User: The target is ATP--cob(I)alamin adenosyltransferase, and the binder is a nanobody.

Target sequence: MSMNSTDFPLVWMSLTQEPGHDHEKDFAEFEANLRRGQPFVLLTDTAPAENHEHPPEERKRTALWMKKHKAELQNLVLGMILIETNQAKRLGFKAFSVVFAKFWGYPLFLAASREQAIQMARELLSKKGEST

Starting nanobody: QVQLVESGGGLVQAGGSLRLSCAASGFTHPLHVQAWFRRAPGKEREFVAAIAWFGSSTYYTDSVKGRFTISRDHAKNTVSLQMNSLRPEDTAVYYCARYNFDFYGRPESGSSYWGQGTRVTVSA

Predicted starting complex, target first:
């Protein structure tokens, strides 16, 4: 299972999955969170380096799924907070953050620790409540 | 070992064209975005254009829309930037970059890769 919604609206993306993980279950969990109809924040550290096959149809399926859900992602996902402890890597990821939202529909933020990530998530959720 | 190598920079007059190329080697087939960034003298590095793994998804910064075209050749493992109607303000070092993502668009550890840059000078 790649998502943990126990602390919704903080949604933790599980990092370590065995090779051959069933991504259709992961889409279903993401869709379930979108169906709640309430804003939430994704929290994750860097995924393991990709070293297993992803069939070409899996890439196409991901693109179609993101296109199908673009409006929901833009409105309900307040951001993805990437936890990266290495400062040089954070700066590299930050350079890409301007592009990330255009392809994924929600912004990418960087945190140096889990504690900082949780603080950022609570700030994002608080600002959304203020704009209501 | 992974590498990004840019080529095609040079000196050109305003209104002219250049085609930059970025050769990628040593990468496995992850989900990714490849992009061009540029740094003008005394300025911060800025985004220019990006192309996603599904080929038809491109994005451009506003100042280059309609003048620059990013494209990918899977057979040669290259990404190109066709730059038309060049202006003096396009003068910069252009960097090729690659950003690897997992299935959910999460950045992978060590997934931000940069070339060493190719110089573009546009004279008045």
């Amino acid at each position: 299972m790649s998502m943990n919604s126990t602390d919704f609206p903080l949604v933790w993306m599980s990092l370590t999955q065995e090779p051959g993980h069933d991504h259709e279950k992961d889409f279903a969990e993401f869709e379930a969170n979108l169906r709640r109809g309430q804003p939430f924040v994704l929290l994750t550290d860097t995924a393991p380096a990709e070293n297993h096959e992803h069939p070409p149809e899996e890439r196409k399926r991901t693109a179609l799924w993101m296109k199908k859900h673009k409006a929901e992602l833009q409105n309900l996902v307040l951001g993805m907070i990437l936890i990266e402890t290495n400062q040089a890597k954070r700066l590299g990821f930050k350079a890409f953050s301007v592009v990330f939202a255009k392809f994924w529909g929600y912004p990418l933020f960087l945190a140096a620790s889990r504690e900082q990530a949780i603080q950022m998530a609570r700030e994002l959720l608080s600002k959304k409540g203020e704009s209501t | 070992q992974v590498q990004l190598v840019e080529s095609g920079g040079g000196l050109v007059q305003a209104g002219g064209s250049l085609r930059l190329s970025c050769a990628a080697s040593g990468f496995t087939h992850p989900l990714h975005v490849q992009a061009w960034f540029r740094r003008a003298p005394g300025k911060e590095r800025e985004f220019v254009a990006a192309i996603a793994w599904f080929g038809s998804s491109t994005y451009y910064t506003d100042s280059v829309k309609g003048r620059f075209t990013i494209s990918r050749d899977h057979a040669k493992n290259t990404v190109s930037l066709q730059m038309n109607s060049l202006r003096p303000e396009d003068t910069a070092v252009y960097y090729c970059a690659r950003y690897n993502f997992d299935f959910y668009g999460r950045p992978e550890s060590g997934s931000s890769y940069w070339g060493q840059g190719t110089r573009v000078t546009v004279s008045a």

Where do they meet?

Reply: The nanobody covers a hydrophobic helical patch around target Phe93, Phe96, Val99, Phe103 and Trp104, while its CDR3 loop extends toward target Met13, Phe30 and Ala47. Numbering is sequential along each chain, not an antibody scheme. All structures and binding changes here are computed, with no measurement to confirm them.

User: What does G105S in CDR3 do?

Reply: It is predicted to be harmful. Binder Gly105 lightly brushes target Met80, Phe100 and Trp104, and with serine the complex cannot be modelled confidently. There may be no room for a side chain. The starting design remains the baseline.

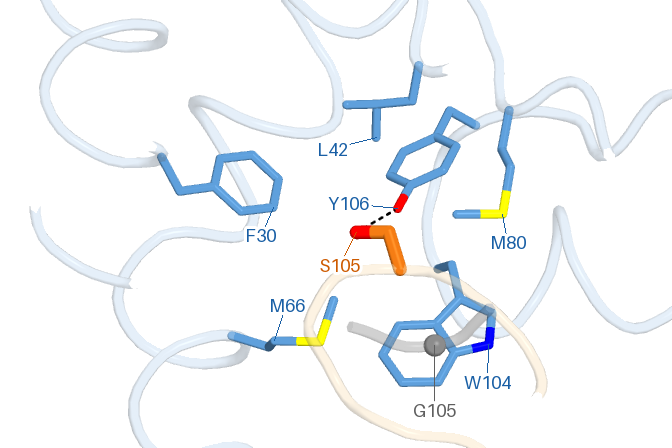
G105S near target Met80, Trp104 and Tyr106, with the old side chain gray, the new one orange and target residues blue. The close-ups each come from a single predicted structure, whose polar contacts are dashed; the text goes by what most predictions agree on, which may be fewer bonds.

User: And G105D?

Reply: The modelled interaction gets weaker, so glycine stays. Again, no reliable pose emerges. Aspartate would bring both bulk and charge to a largely nonpolar spot.

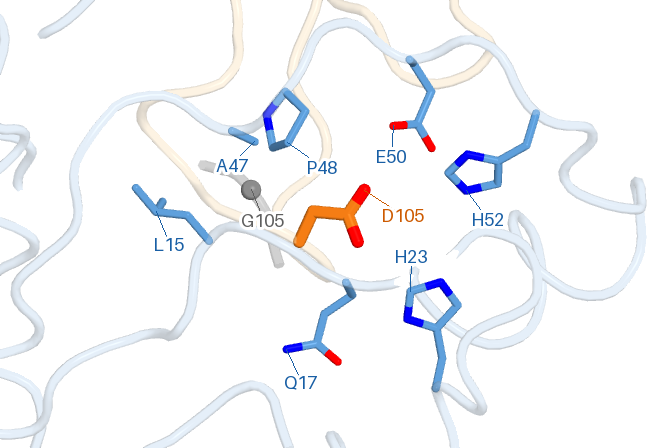
G105D laid onto the baseline's pose, with target Leu15, His23 and Ala47.

User: What about S112E, later in CDR3?

Reply: It is predicted to be harmless, but brings no gain and is not kept. Serine rests against target Phe93, whereas glutamate meets Gly92, and some contacts elsewhere lapse. The position seems to tolerate a longer, charged side chain.

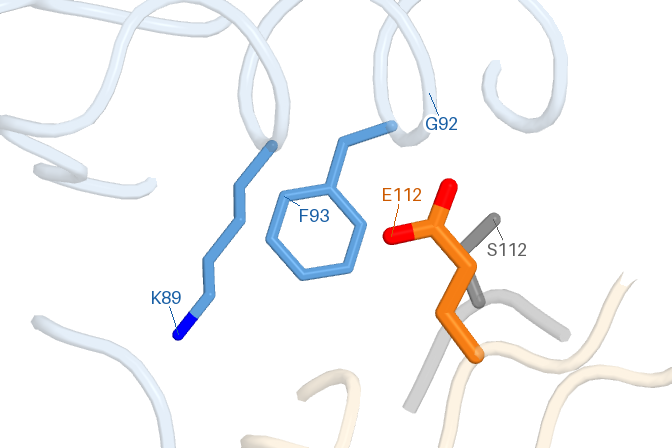
S112E beside target Lys89, Gly92 and Phe93.

User: How does S109F in the same loop fare?

Reply: The modelled interaction is about the same, and serine stays. Phenylalanine preserves the contact with target Thr46 but loses the backbone hydrogen bond to Ala47. Its ring finds no new partner.

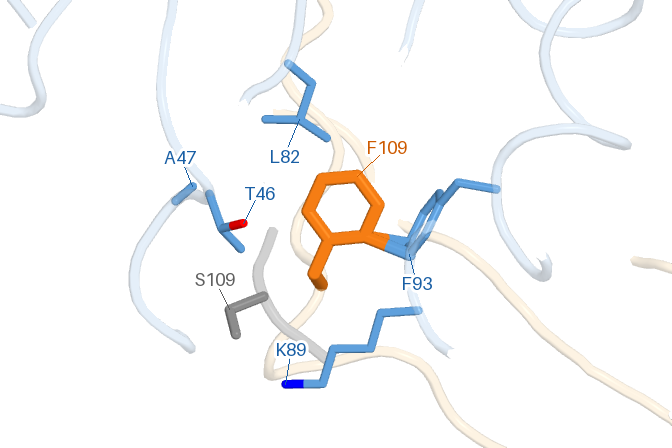
S109F with target Thr46, Ala47 and Phe93.

User: And F103L, also in CDR3?

Reply: This substitution is predicted to be harmless, leaving the baseline as it is. Binder Phe103 lies against target His23, Phe27 and Thr62, while leucine meets His54, Glu58 and Thr62. A smaller hydrophobic group apparently finds comparable packing.

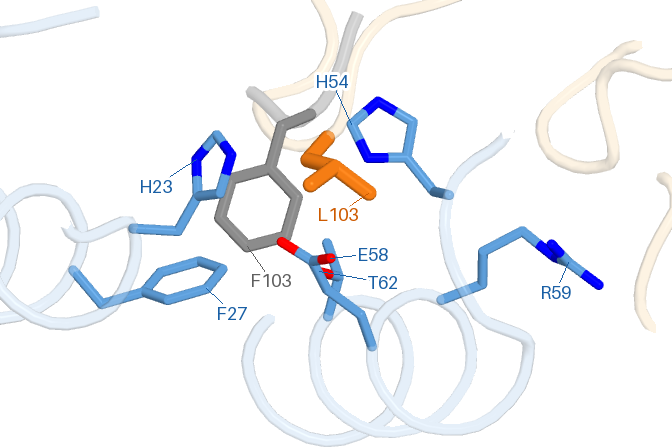
F103L among target His23, Phe27, His54 and Thr62.

User: What happens next door with Y104F?

Reply: The modelled interaction gets stronger, and this mutant becomes the baseline. Tyrosine contacts target Met13, Asp26 and Phe30, with a hydrogen bond to Asp26 and a backbone one to Tyr106. Phenylalanine shows neither bond here, but keeps the packing and adds target Met1 and Phe27. This mostly nonpolar pocket may suit a ring without a hydroxyl.

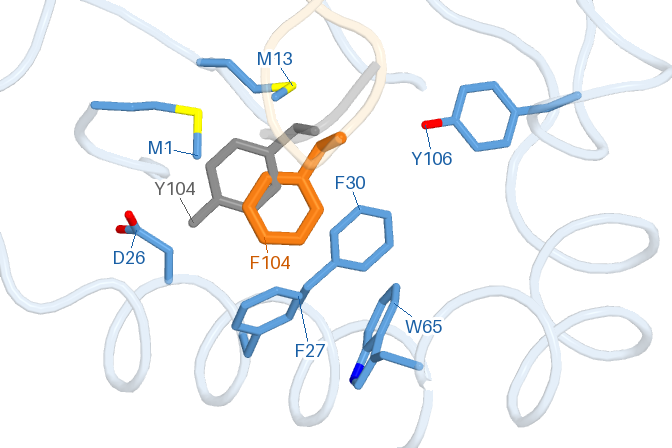
Y104F among target Met13, Asp26, Phe27 and Phe30.

User: What does E108D in CDR3 do?

Reply: It is predicted to be harmless and is not adopted. Glutamate only grazes the target loop around Ala47, along with Phe93, and the shorter aspartate does much the same with the same charge.

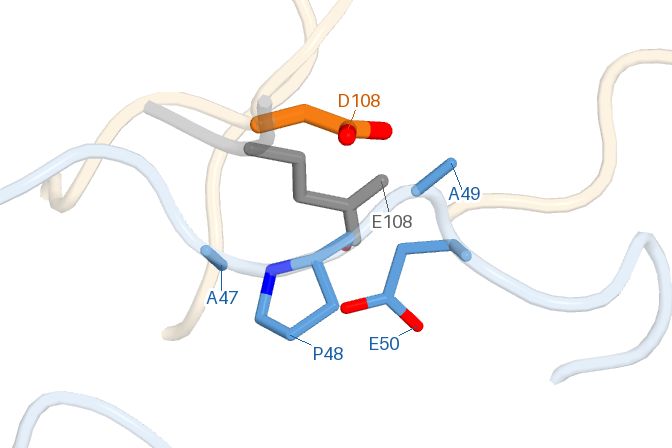
E108D beside target Ala47, Pro48 and Glu50.

User: How about T28V/F101Y, in CDR1 and CDR3?

Reply: The modelled interaction holds roughly steady, so neither is kept. Binder Thr28 has no stable partner, and valine just reaches target Glu53. Binder Phe101 touches target Phe96, Phe100 and Trp104, while tyrosine retains only Trp104. New CDR1 contacts may offset hydrogen bonds lost from binder Tyr99 and Arg106.

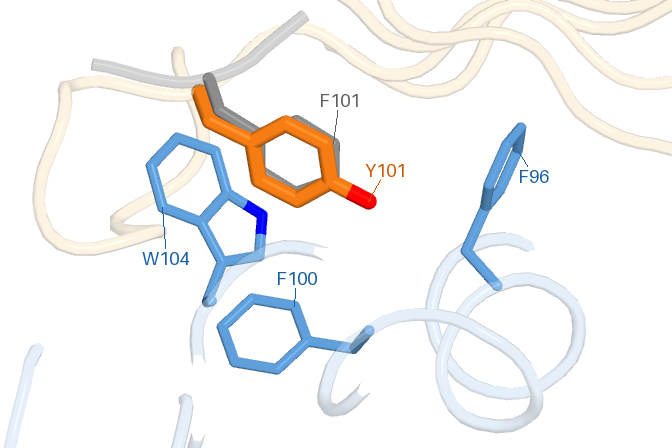
F101Y with target Phe96, Phe100 and Trp104.

User: And L31I/E108D, in those same loops?

Reply: The pair is predicted to be helpful, and both join Y104F in the baseline. Binder residue 31 moves from target Arg59 to Thr62, while binder Asp108 only skims target Phe93. Binder Trp53 gains contact with target Met66 and a hydrogen bond to the Arg59 backbone. Since E108D alone changes little, isoleucine's different branching probably matters, though the two may act together.

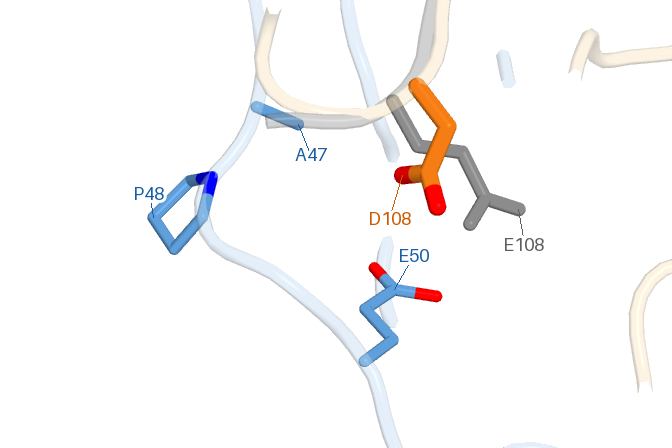
E108D near target Ala47, Pro48 and Glu50.

User: What comes of G105V/S112H in CDR3?

Reply: The modelled interaction gets much weaker, and both are dropped. In the baseline, Gly105 sits close to target Met80 and Trp104, and binder Ser112 has no steady contact. The mutant cannot be placed reliably. Crowding by valine would fit the other glycine substitutions, but histidine may contribute.

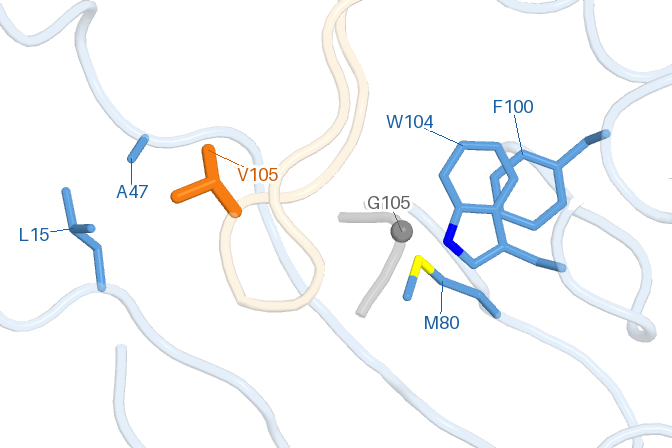
G105V laid onto the baseline's pose, with target Met80, Phe100 and Trp104.

User: What about R106F in that loop?

Reply: It is predicted to be harmful, so arginine stays. Arginine lies along target Met1, Leu15 and Thr44 and hydrogen-bonds to the Asp45 backbone. Phenylalanine picks up target Met13, Leu42 and Met80 but cannot make that bond, and binder Phe104 loses target Met13. Nonpolar packing seems a poor replacement for arginine's polar tip.

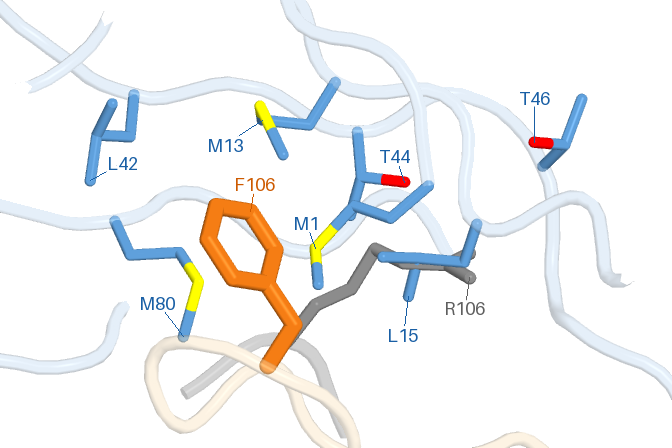
R106F among target Met13, Leu42, Thr44 and Met80.

User: How does A50V/S112E, in CDR2 and CDR3, turn out?

Reply: This mutant is predicted to be very harmful and is discarded. Binder Ala50 touches target Phe103, and valine adds Val99. Glutamate, replacing an unengaged serine, brushes target Lys89, Gly92 and Phe93. Meanwhile, binder Trp53 loses its hold on target Arg59, Met66 and Trp104. S112E alone is tolerated in the starting design, so valine's bulk may be displacing CDR2, although no mutant isolates it.

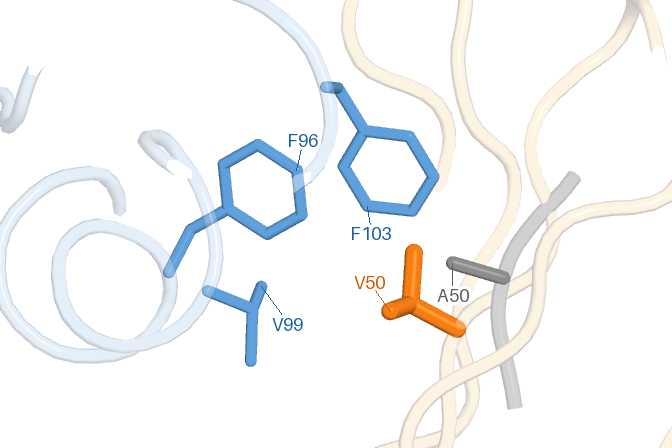
A50V facing target Phe96, Val99 and Phe103.

User: And I31F/G105S, in CDR1 and CDR3?

Reply: The modelled interaction gets far weaker, and the baseline stands. Binder Ile31 normally meets target Thr62, but this mutant gives no trustworthy pose to compare. G105S is already unfavorable alone, and the larger ring's share is unclear.

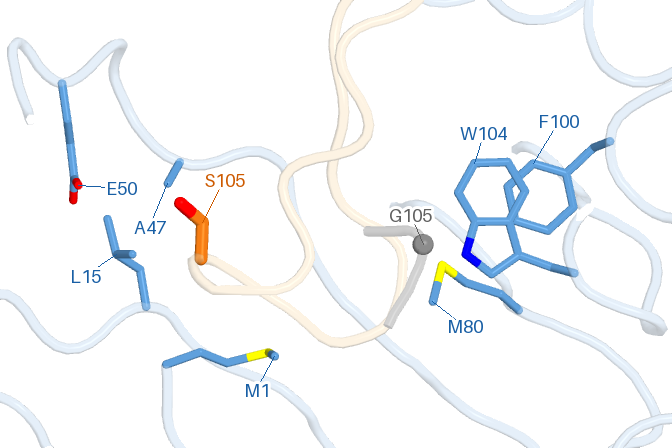
G105S laid onto the baseline's pose, with target Met80, Phe100 and Trp104.

User: What does P30W in CDR1 do?

Reply: It is predicted to be harmful, so proline stays. Proline contacts target His54 and Arg59, whereas tryptophan keeps only Arg59 despite its size. Proline's rigidity may also help shape the loop.

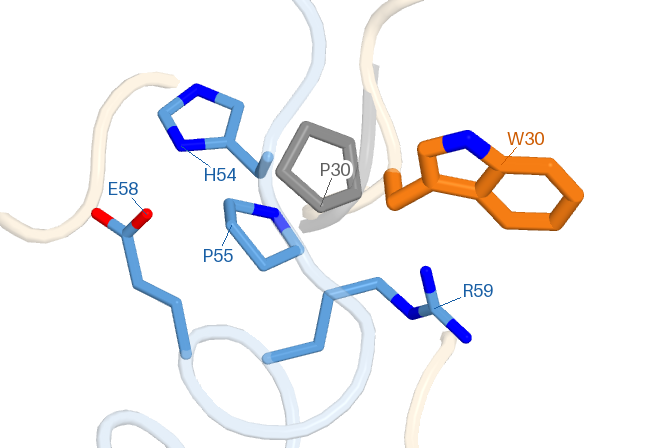
P30W beside target His54 and Arg59.

User: How about F54M in CDR2?

Reply: Methionine is predicted to be harmless but is not carried forward. Contact shifts from target Lys60 and Ala63 to Arg59 and Lys60, suggesting that a flexible hydrophobic chain can stand in for the ring.

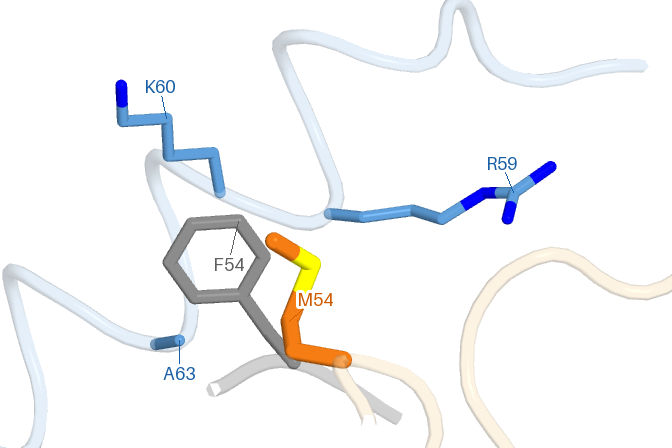
F54M with target Arg59, Lys60 and Ala63.

User: And F101H in CDR3?

Reply: The modelled interaction gets stronger, and histidine enters the baseline. It keeps target Trp104 but gives up Phe96 and Phe100. Binder Phe37 gains target Phe96, and CDR1 contacts shift toward target Glu53 and His54. Tyrosine also keeps only Trp104, with no gain in its double mutant, so the local contacts do not explain this result.

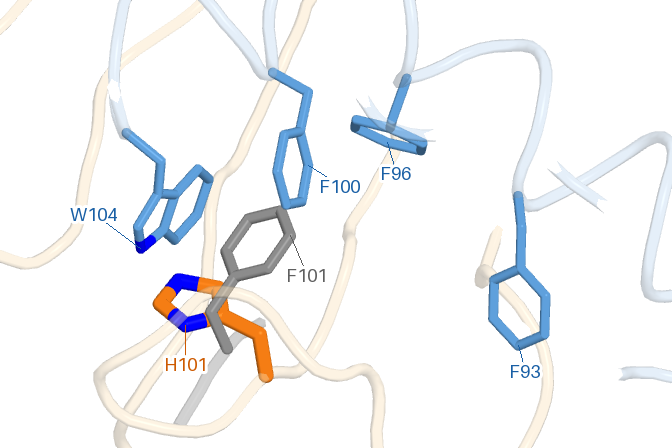
F101H near target Phe96, Phe100 and Trp104.

User: Which design is best overall?

Reply: L31I/F101H/Y104F/E108D, whose modelled interaction is far stronger than the starting design's. Its interface is predicted with moderate confidence.

Final sequence: QVQLVESGGGLVQAGGSLRLSCAASGFTHPIHVQAWFRRAPGKEREFVAAIAWFGSSTYYTDSVKGRFTISRDHAKNTVSLQMNSLRPEDTAVYYCARYNHDFFGRPDSGSSYWGQGTRVTVSA

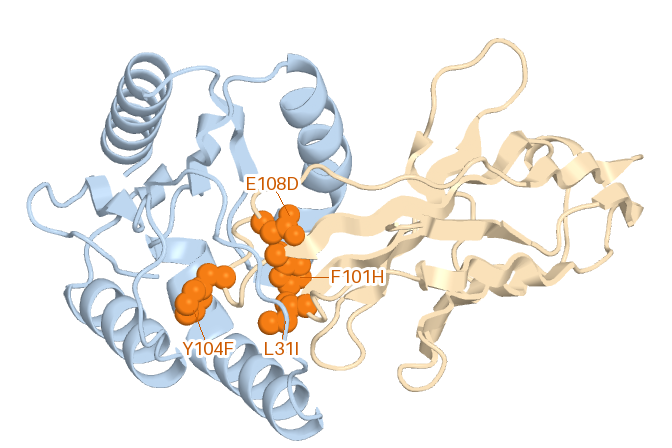
The whole final complex, target pale blue and binder pale orange, with the L31I/F101H/Y104F/E108D side chains as orange spheres.

User: What does this target want from a binder?

Reply: The predictions favor a hydrophobic face, including binder Val33, Phe37, Phe47, Ala50 and Tyr99, over the target helix bearing Phe96, Val99 and Phe103. In CDR3, they favor a plain aromatic ring at 104 against target Met13, Phe27 and Phe30, a hydrogen-bonding arginine at 106 near target Thr44, and histidine at 101 beside target Trp104. Binder Pro107 and Ser109 add backbone hydrogen bonds to target Ala47. In CDR1, they favor Pro30 and probably Ile31.

Binder positions 54, 103, 108, 109 and 112 appear more forgiving. The models argue against replacing Gly105, against large rings at 30 or 106 and, less certainly, against extra bulk at 50.